The binding site on this DUF7344 domain-containing protein from Natronococcus poses a problem of mixed chemistry. Its helices and loops set acidic and basic side chains beside nonpolar ones and exposed backbone groups, so a binder has to reconcile charge, hydrogen bonding and shape over a single surface. All structures and outcomes described here come from calculation, and none has been measured experimentally.

Target sequence: MGSENYTVSVSHRSDEILSSLSNTQRRRVMLYLQQEGPASKSEIAHQLITWKYDSHSDEISDKAVKRVKMNLHHKHLPELKDAGLVEYDRRSEMVLVRDLPELAELCLDHCESADLPS

Starting nanobody (VHH) sequence: EVQLVESGGGLVQPGGSLRLSCAASGRTFSELNFGWFRQAPGKGRELVASIHRRDNPTYYPDSVEGRFTISRDNAKRMVYLQMNSLRAEDTAVYYCAAKAQIRRGSWDIYWGQGTQVTVSS

A model of the two together, with the target as the first chain:
């Protein structure tokens, strides 16, 4: 009887991690933070735009930039935070990863070649 | 563990220049990424410059682009912020921050105590 509670808890945690990583932009956020460390929302948005538009920032519309920033702020960061994958530094609101679960690391490693430009 | 001490703040007239310094002690200076942040009264802490451990600046917001320059000297274990063409809006406490990798994919951030910059006529 107690083992079923442990199994459900482990499955729920895995579901949270996998669900949070089922989106390319959320995986790109995690890959950036994994590689470069703590970053502001502005830094993260800049990198996501660069990866999405292949470094042609001068040619990117203001509407596209605003959409990336709004999705990051309202959807992606909250989902990653709720899954326990990112934290916010209280002083600076910088986003960081202090403890990356092994399942998340495996997912990010597997997807990296497809998610990031060469 | 990293300890950071900022210096070089002060009072300056609009259009003037200041150079901030950040002395880093502890381990492995050459493996740290750094940033300068500022906090004006009543506002949150804002990133104004960041620099990679390989000496390349990695970010400036539009508000300081072309006026501020971050640099580092690994031999002296110093990080600098050159601030030119200062404006009243640049008045803030400026903080040095170090980003340290604890292990693969895991990071922490360390803060200095800050140095006051006041731009006033």
């Amino acid at each position: 009887m107690g083992s079923e509670n442990y199994t459900v808890s482990v499955s729920h945690r895995s579901d949270e991690i996998l669900s949070s990583l089922s989106n390319t932009q959320r995986r790109r956020v995690m890959l950036y933070l994994q590689q470069e460390g703590p970053a502001s929302k502005s830094e993260i948005a800049h990198q996501l735009i660069t990866w999405k538009y292949d470094s042609h920032s001068d040619e990117i519309s203001d509407k596209a930039v605003k959409r990336v920033k709004m999705n990051l702020h309202h959807k992606h960061l909250p989902e990653l935070k709720d899954a326990g994958l990112v934290e916010y530094d209280r002083r600076s609101e910088m986003v960081l990863v202090r403890d990356l679960p092994e399942l998340a690391e495996l997912c990010l490693d597997h997807c990296e070649s497809a998610d990031l430009p060469s | 563990e990293v300890q950071l001490v900022e210096s070089g703040g002060g009072l300056v007239q609009p259009g003037g220049s200041l150079r901030l310094s950040c002395a880093a002690s502890g381990r492995t200076f050459s493996e740290l990424n750094f940033g300068w942040f500022r906090q004006a009264p009543g506002k949150g802490r804002e990133l104004v410059a960041s620099i990679h451990r390989r000496d390349n600046p990695t970010y400036y917001p539009d508000s300081v682009e072309g006026r501020f320059t971050i640099s580092r000297d690994n031999a002296k274990r110093m990080v600098y912020l050159q601030m030119n063409s200062l404006r009243a809006e640049d008045t803030a406490v400026y903080y040095c921050a170090a980003k340290a990798q604890i292990r693969r994919g895991s990071w922490d951030i360390y803060w200095g105590q800050g140095t006051q910059v006041t731009v006033s006529s």

Residues are numbered sequentially along each chain, without an antibody numbering scheme. Each step applies a mutation to the nanobody's running best and is compared with that design.

The first step, G105S in CDR3, is predicted to boost binding greatly. Glycine only grazes target Q34, V97 and L100, whereas serine hydrogen-bonds to target Q34 and E105 and rests against L100. A small hydroxyl side chain appears to supply polar partners that glycine cannot. The variant becomes the running best.

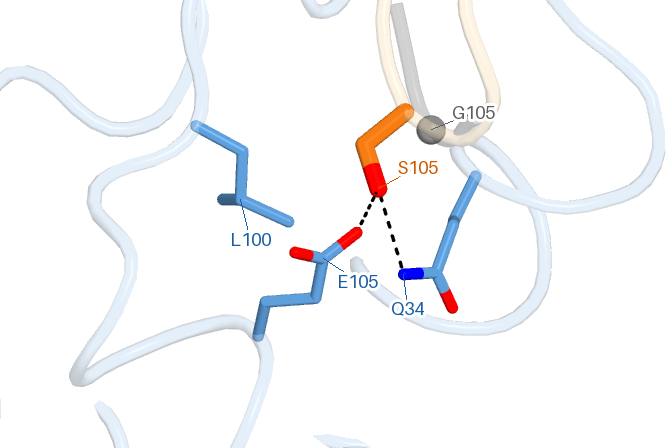
G105S with target Q34, L100 and E105; in the close-ups, the old side chain is gray, the new one orange and target residues blue. Here and below, any dashes link polar atoms that lie close in one sampled model; a bond that most other predictions lack is treated as absent in the text.

With S50E in CDR2, predicted affinity decreases. Serine hydrogen-bonds to target E43, and glutamate replaces that bond with a nearby like charge, which probably repels. The salt bridge from binder K99 to the same E43 also disappears, along with some neighboring packing. S50 is retained.

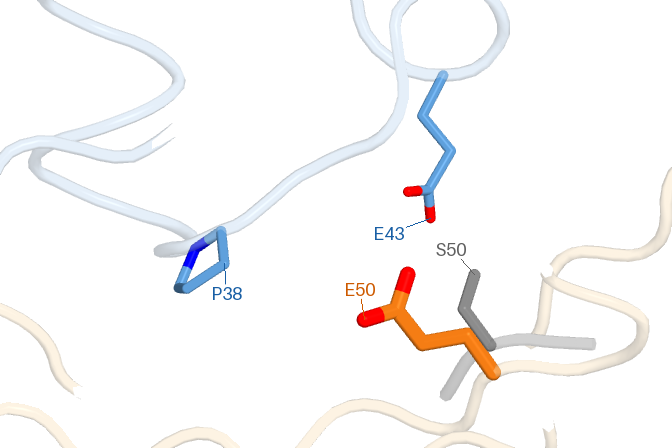
S50E with target P38 and E43.

I109F, in CDR3, is strongly disfavored by the calculation. Isoleucine lies against target P38, D89 and M94, but phenylalanine makes only a glancing contact with P38. Binder K99 again loses its salt bridge with target E43. The rigid ring may fit this spot poorly and disturb its neighbors, and the mutation is discarded.

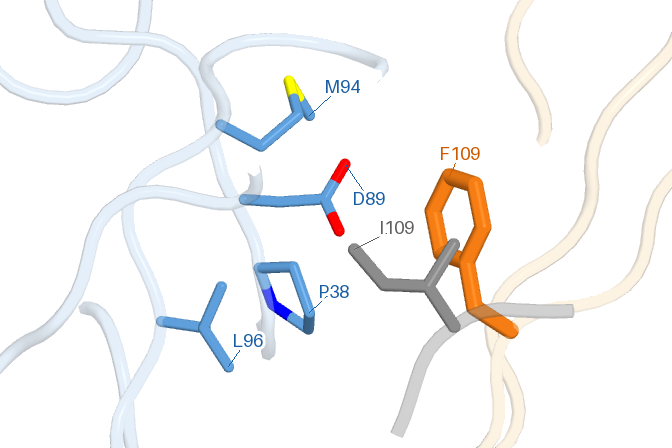
I109F with target P38, D89, M94 and L96.

The CDR3 mutation D108W ranks far lower. Aspartate forms a salt bridge with target R98, while the tryptophan variant cannot be placed reliably on the target. Loss of the charge pair and added bulk are both plausible causes, and this mutation does not separate them. D108 stays.

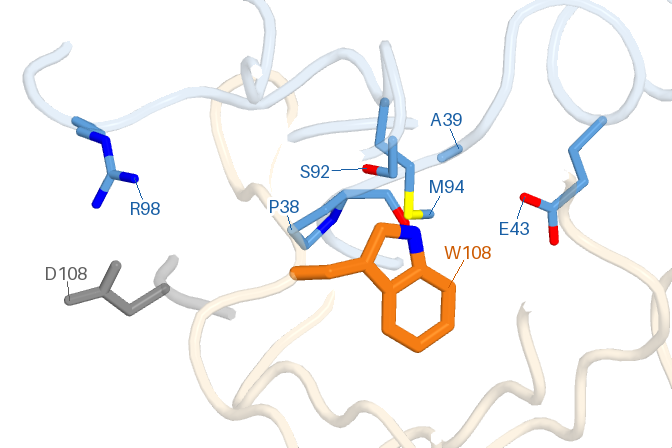
D108W laid onto the earlier design's pose, with target P38, E43, M94 and R98.

In CDR2, Y59S is predicted to diminish binding sharply. Tyrosine covers S42, E43 and H46 on a target helix, and serine keeps no consistent contact. Interactions made by binder N33, R45 and K99 are lost too, suggesting that the ring helps seat the wider interface. Tyrosine is kept.

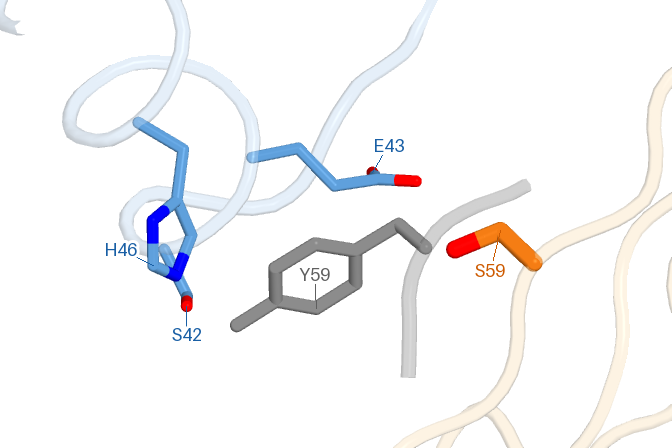
Y59S with target S42, E43 and H46.

Predicted affinity decreases steeply with W107N in CDR3. Tryptophan hydrogen-bonds to the backbone of target L33 and Q34 and lies across E36, G37 and P38, while its own backbone pairs with that of target V97. With asparagine, no dependable binding arrangement emerges. The indole likely acts as an anchor by combining a broad surface with a hydrogen-bond donor, and it remains in place.

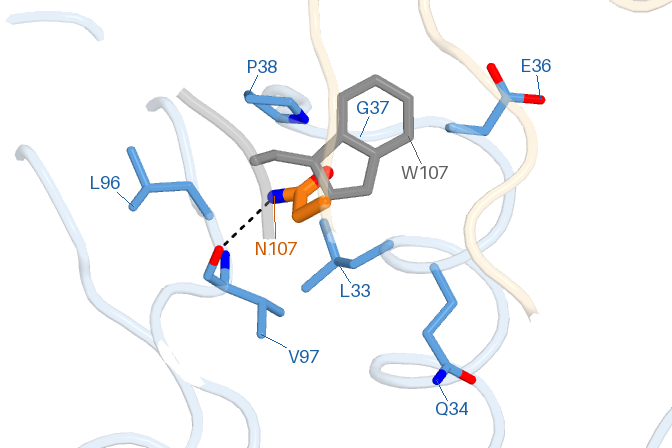
W107N with target L33, Q34, E36, G37, P38 and V97.

The adjacent CDR3 mutation S106G is favored by the calculation. Serine hydrogen-bonds to the backbone of target R98, whereas glycine merely brushes V97, R98 and D99. Nearby, binder S105 takes over from R104 in packing against target E105, and binder I109 reaches target L96. Glycine's backbone freedom may let the loop settle well enough to outweigh the lost bond. It joins S105 in the running best.

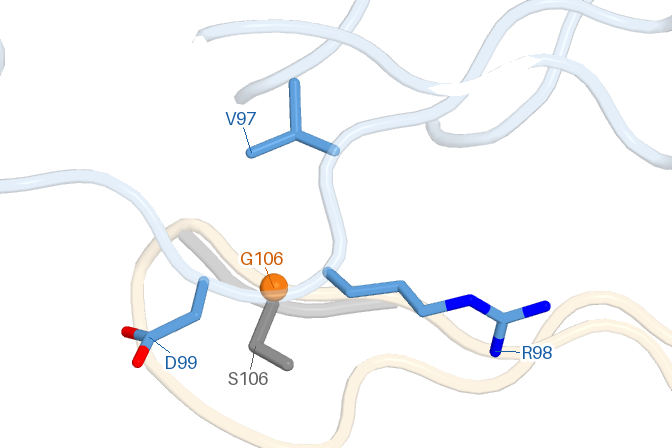
S106G with target V97, R98 and D99.

S105M, back at the first CDR3 site, ranks much lower. Methionine touches target Q34, L100, E105 and L108 but cannot make serine's hydrogen bonds to Q34 and E105. Extra nonpolar contact seems a poor exchange for them, and the long side chain may crowd the site. Serine stays.

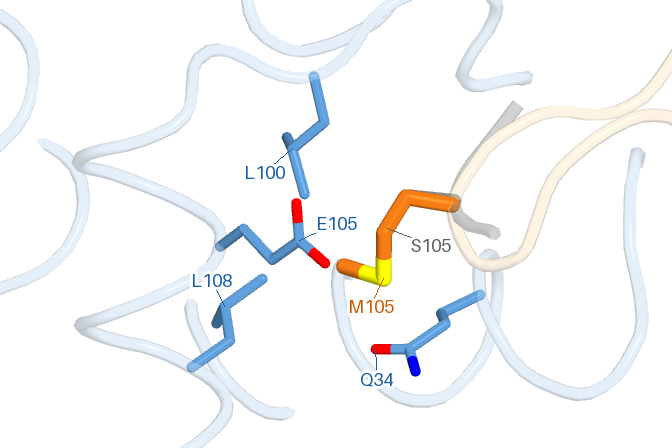
S105M with target Q34, L100, E105 and L108.

R103K in CDR3 leaves predicted affinity essentially unchanged. Lysine preserves arginine's packing and salt bridge with target D99, but drops its hydrogen bond to the backbone of target R98. That bond appears dispensable when the positive charge is maintained. The running best keeps arginine.

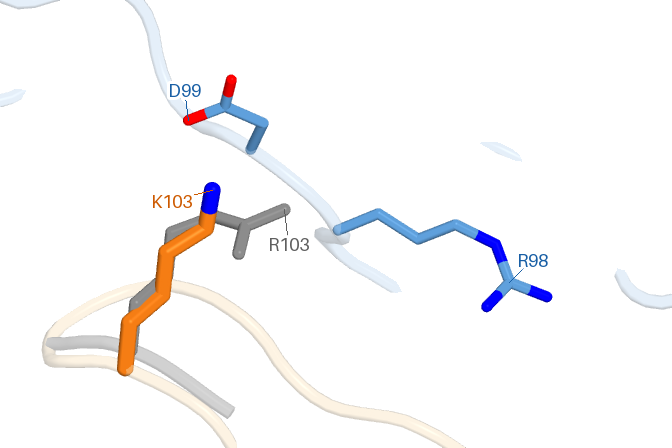
R103K with target R98 and D99.

The calculation disfavors S105A in CDR3. Alanine still sits against target Q34 and L100, but the hydrogen bonds to target Q34 and E105 are gone. Since alanine is serine without its hydroxyl, the comparison suggests that this group contributes something beyond small size. The mutation is not adopted.

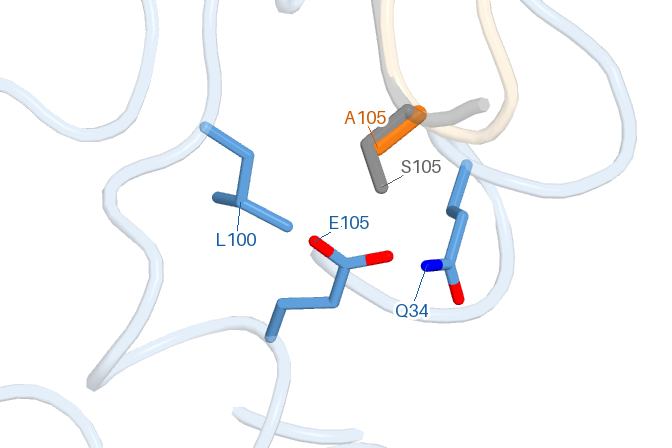
S105A with target Q34, L100 and E105.

I109T, in CDR3, ranks about level with the running best. Of isoleucine's contacts with target P38, D89, M94 and L96, threonine keeps only M94. Binder N33, H52 and R53 gain interactions with target E36, Y32 and Q35, respectively, perhaps offsetting losses here and at binder R45, S105 and W107. The position seems to accept a compact branched residue more readily than a ring. Isoleucine remains.

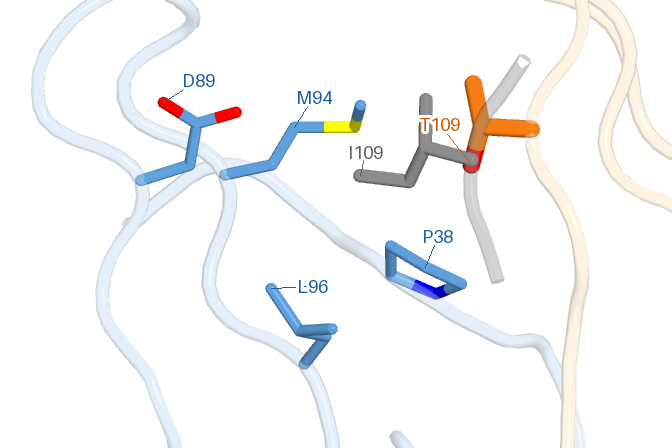
I109T with target P38, D89, M94 and L96.

Repeated on the design that now carries G106, the CDR2 mutation Y59S is again strongly disfavored by the calculation. Serine gives up the ring's contact with target S42, E43 and H46, and this time binder R103, S105 and I109 also lose interactions. The secondary losses differ between backgrounds, so the missing ring is the likeliest common cause. Y59 is retained.

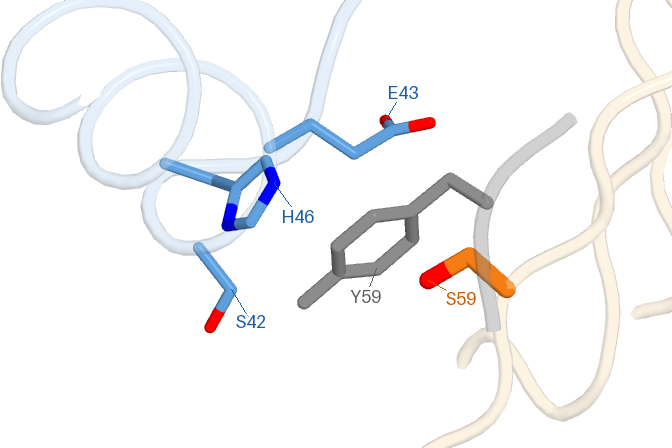
Y59S with target S42, E43 and H46.

With K99F in CDR3, predicted affinity increases. Lysine lies against target P38 and hydrogen-bonds to its backbone. Phenylalanine forfeits that bond but spans both P38 and M94, a nonpolar patch that plausibly suits a ring better than a charged side chain. The gain comes even though binder I109 leaves target L96 and binder W111 leaves target M94. F99 enters the running best.

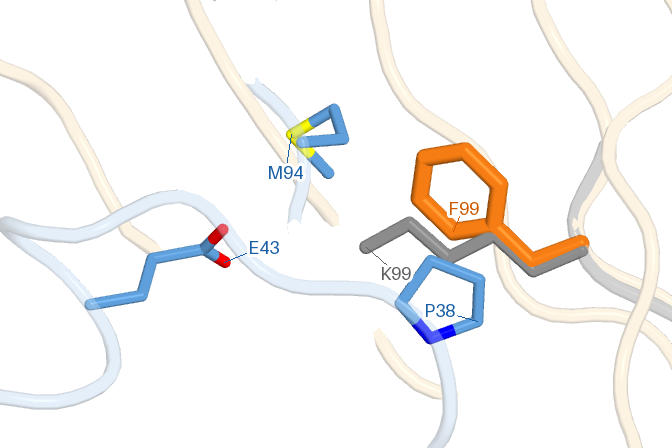
K99F with target P38, E43 and M94.

S105E in CDR3 is predicted to diminish binding. The new glutamate keeps a hydrogen bond to target Q34 and contact with L100, but loses the bond to the target's own E105 and brings a negative charge close to it. Repulsion probably adds to the cost of a longer side chain, and serine is kept.

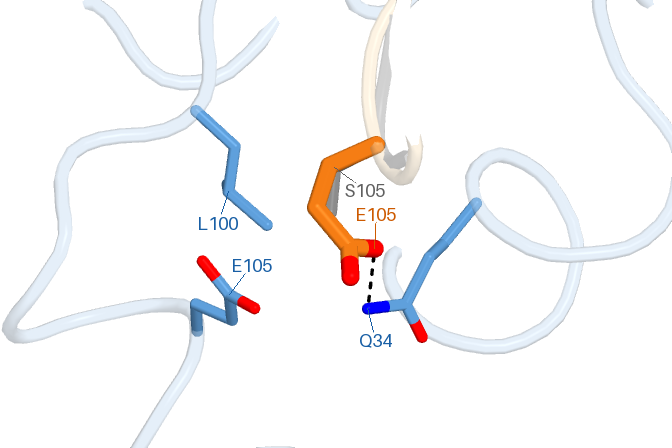
S105E with target Q34, L100 and E105.

The CDR2 mutation Y59F makes little difference to predicted affinity. Phenylalanine covers target S42, E43 and H46 as tyrosine does, although framework W111 loses contact with target R91. Set beside the serine results, this points to the ring as the useful feature, with the hydroxyl optional. The running best is unchanged.

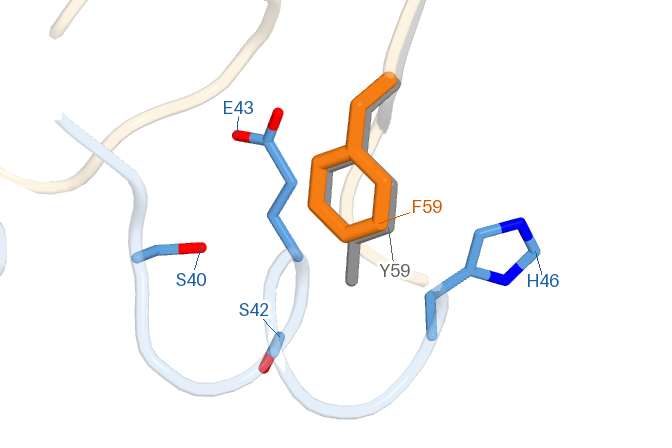
Y59F with target S42, E43 and H46.

S105R, in CDR3, ranks lower. Arginine forms salt bridges with target E105 and D109 and touches Q34 and L100, but lacks serine's hydrogen bond to Q34. Binder R104 already pairs with those acids, so another cation may add little while fitting less well. Complementary charge evidently does not substitute for a small hydroxyl group here, and serine stays.

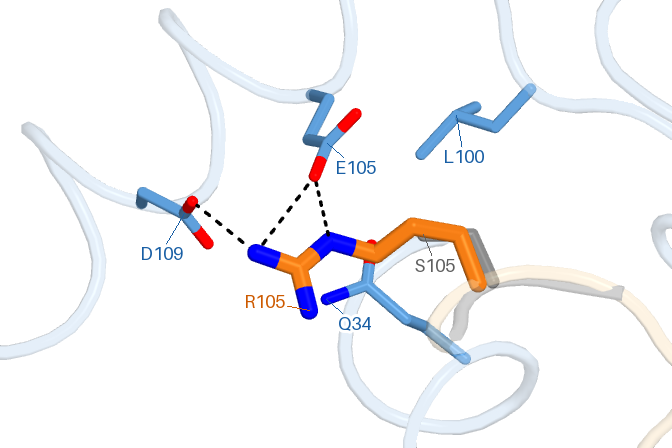
S105R with target Q34, L100, E105 and D109.

The best design overall carries G105S, S106G and K99F, all in CDR3. It ranks far higher than the starting nanobody, and its interface is modelled with confidence.

Final sequence: EVQLVESGGGLVQPGGSLRLSCAASGRTFSELNFGWFRQAPGKGRELVASIHRRDNPTYYPDSVEGRFTISRDNAKRMVYLQMNSLRAEDTAVYYCAAFAQIRRSGWDIYWGQGTQVTVSS

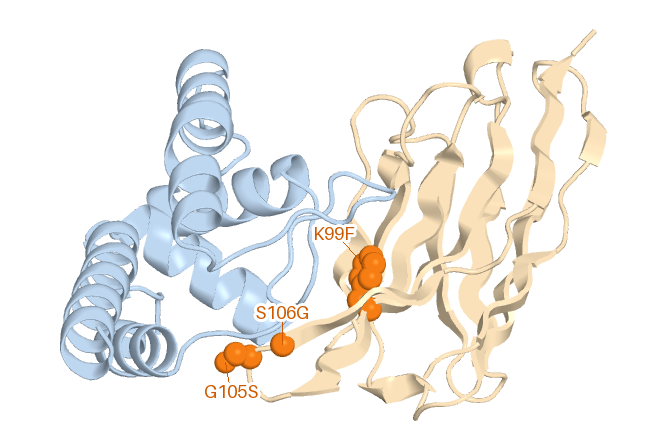
The whole final complex, with the target pale blue, the binder pale orange and the side chains that differ from the start as orange spheres.

For this target, the predictions favor a CDR3 anchored by W107 against the target stretch from L33 to P38, with D108 paired to target R98. They favor serine at binder position 105, bonding to target Q34 and E105, followed by glycine at 106, and phenylalanine at 99 over target P38 and M94. Binder position 103 accepts arginine or lysine opposite target D99, and 109 accepts isoleucine or threonine. In CDR2, the calculation favors serine at 50 beside target E43 and a tyrosine or phenylalanine ring at 59. The salt bridges of binder R104 and the framework contacts of F37, R45, L47 and W111 persist, although no mutation tests them.

The changes predicted to weaken binding are acidic side chains facing target E43 or E105, phenylalanine at binder position 109, tryptophan at 108, and small polar replacements for the rings at 59 and 107. At binder position 105, the predictions advise against both removing the hydroxyl and lengthening the side chain, even when the longer residue offers more contact or a complementary charge.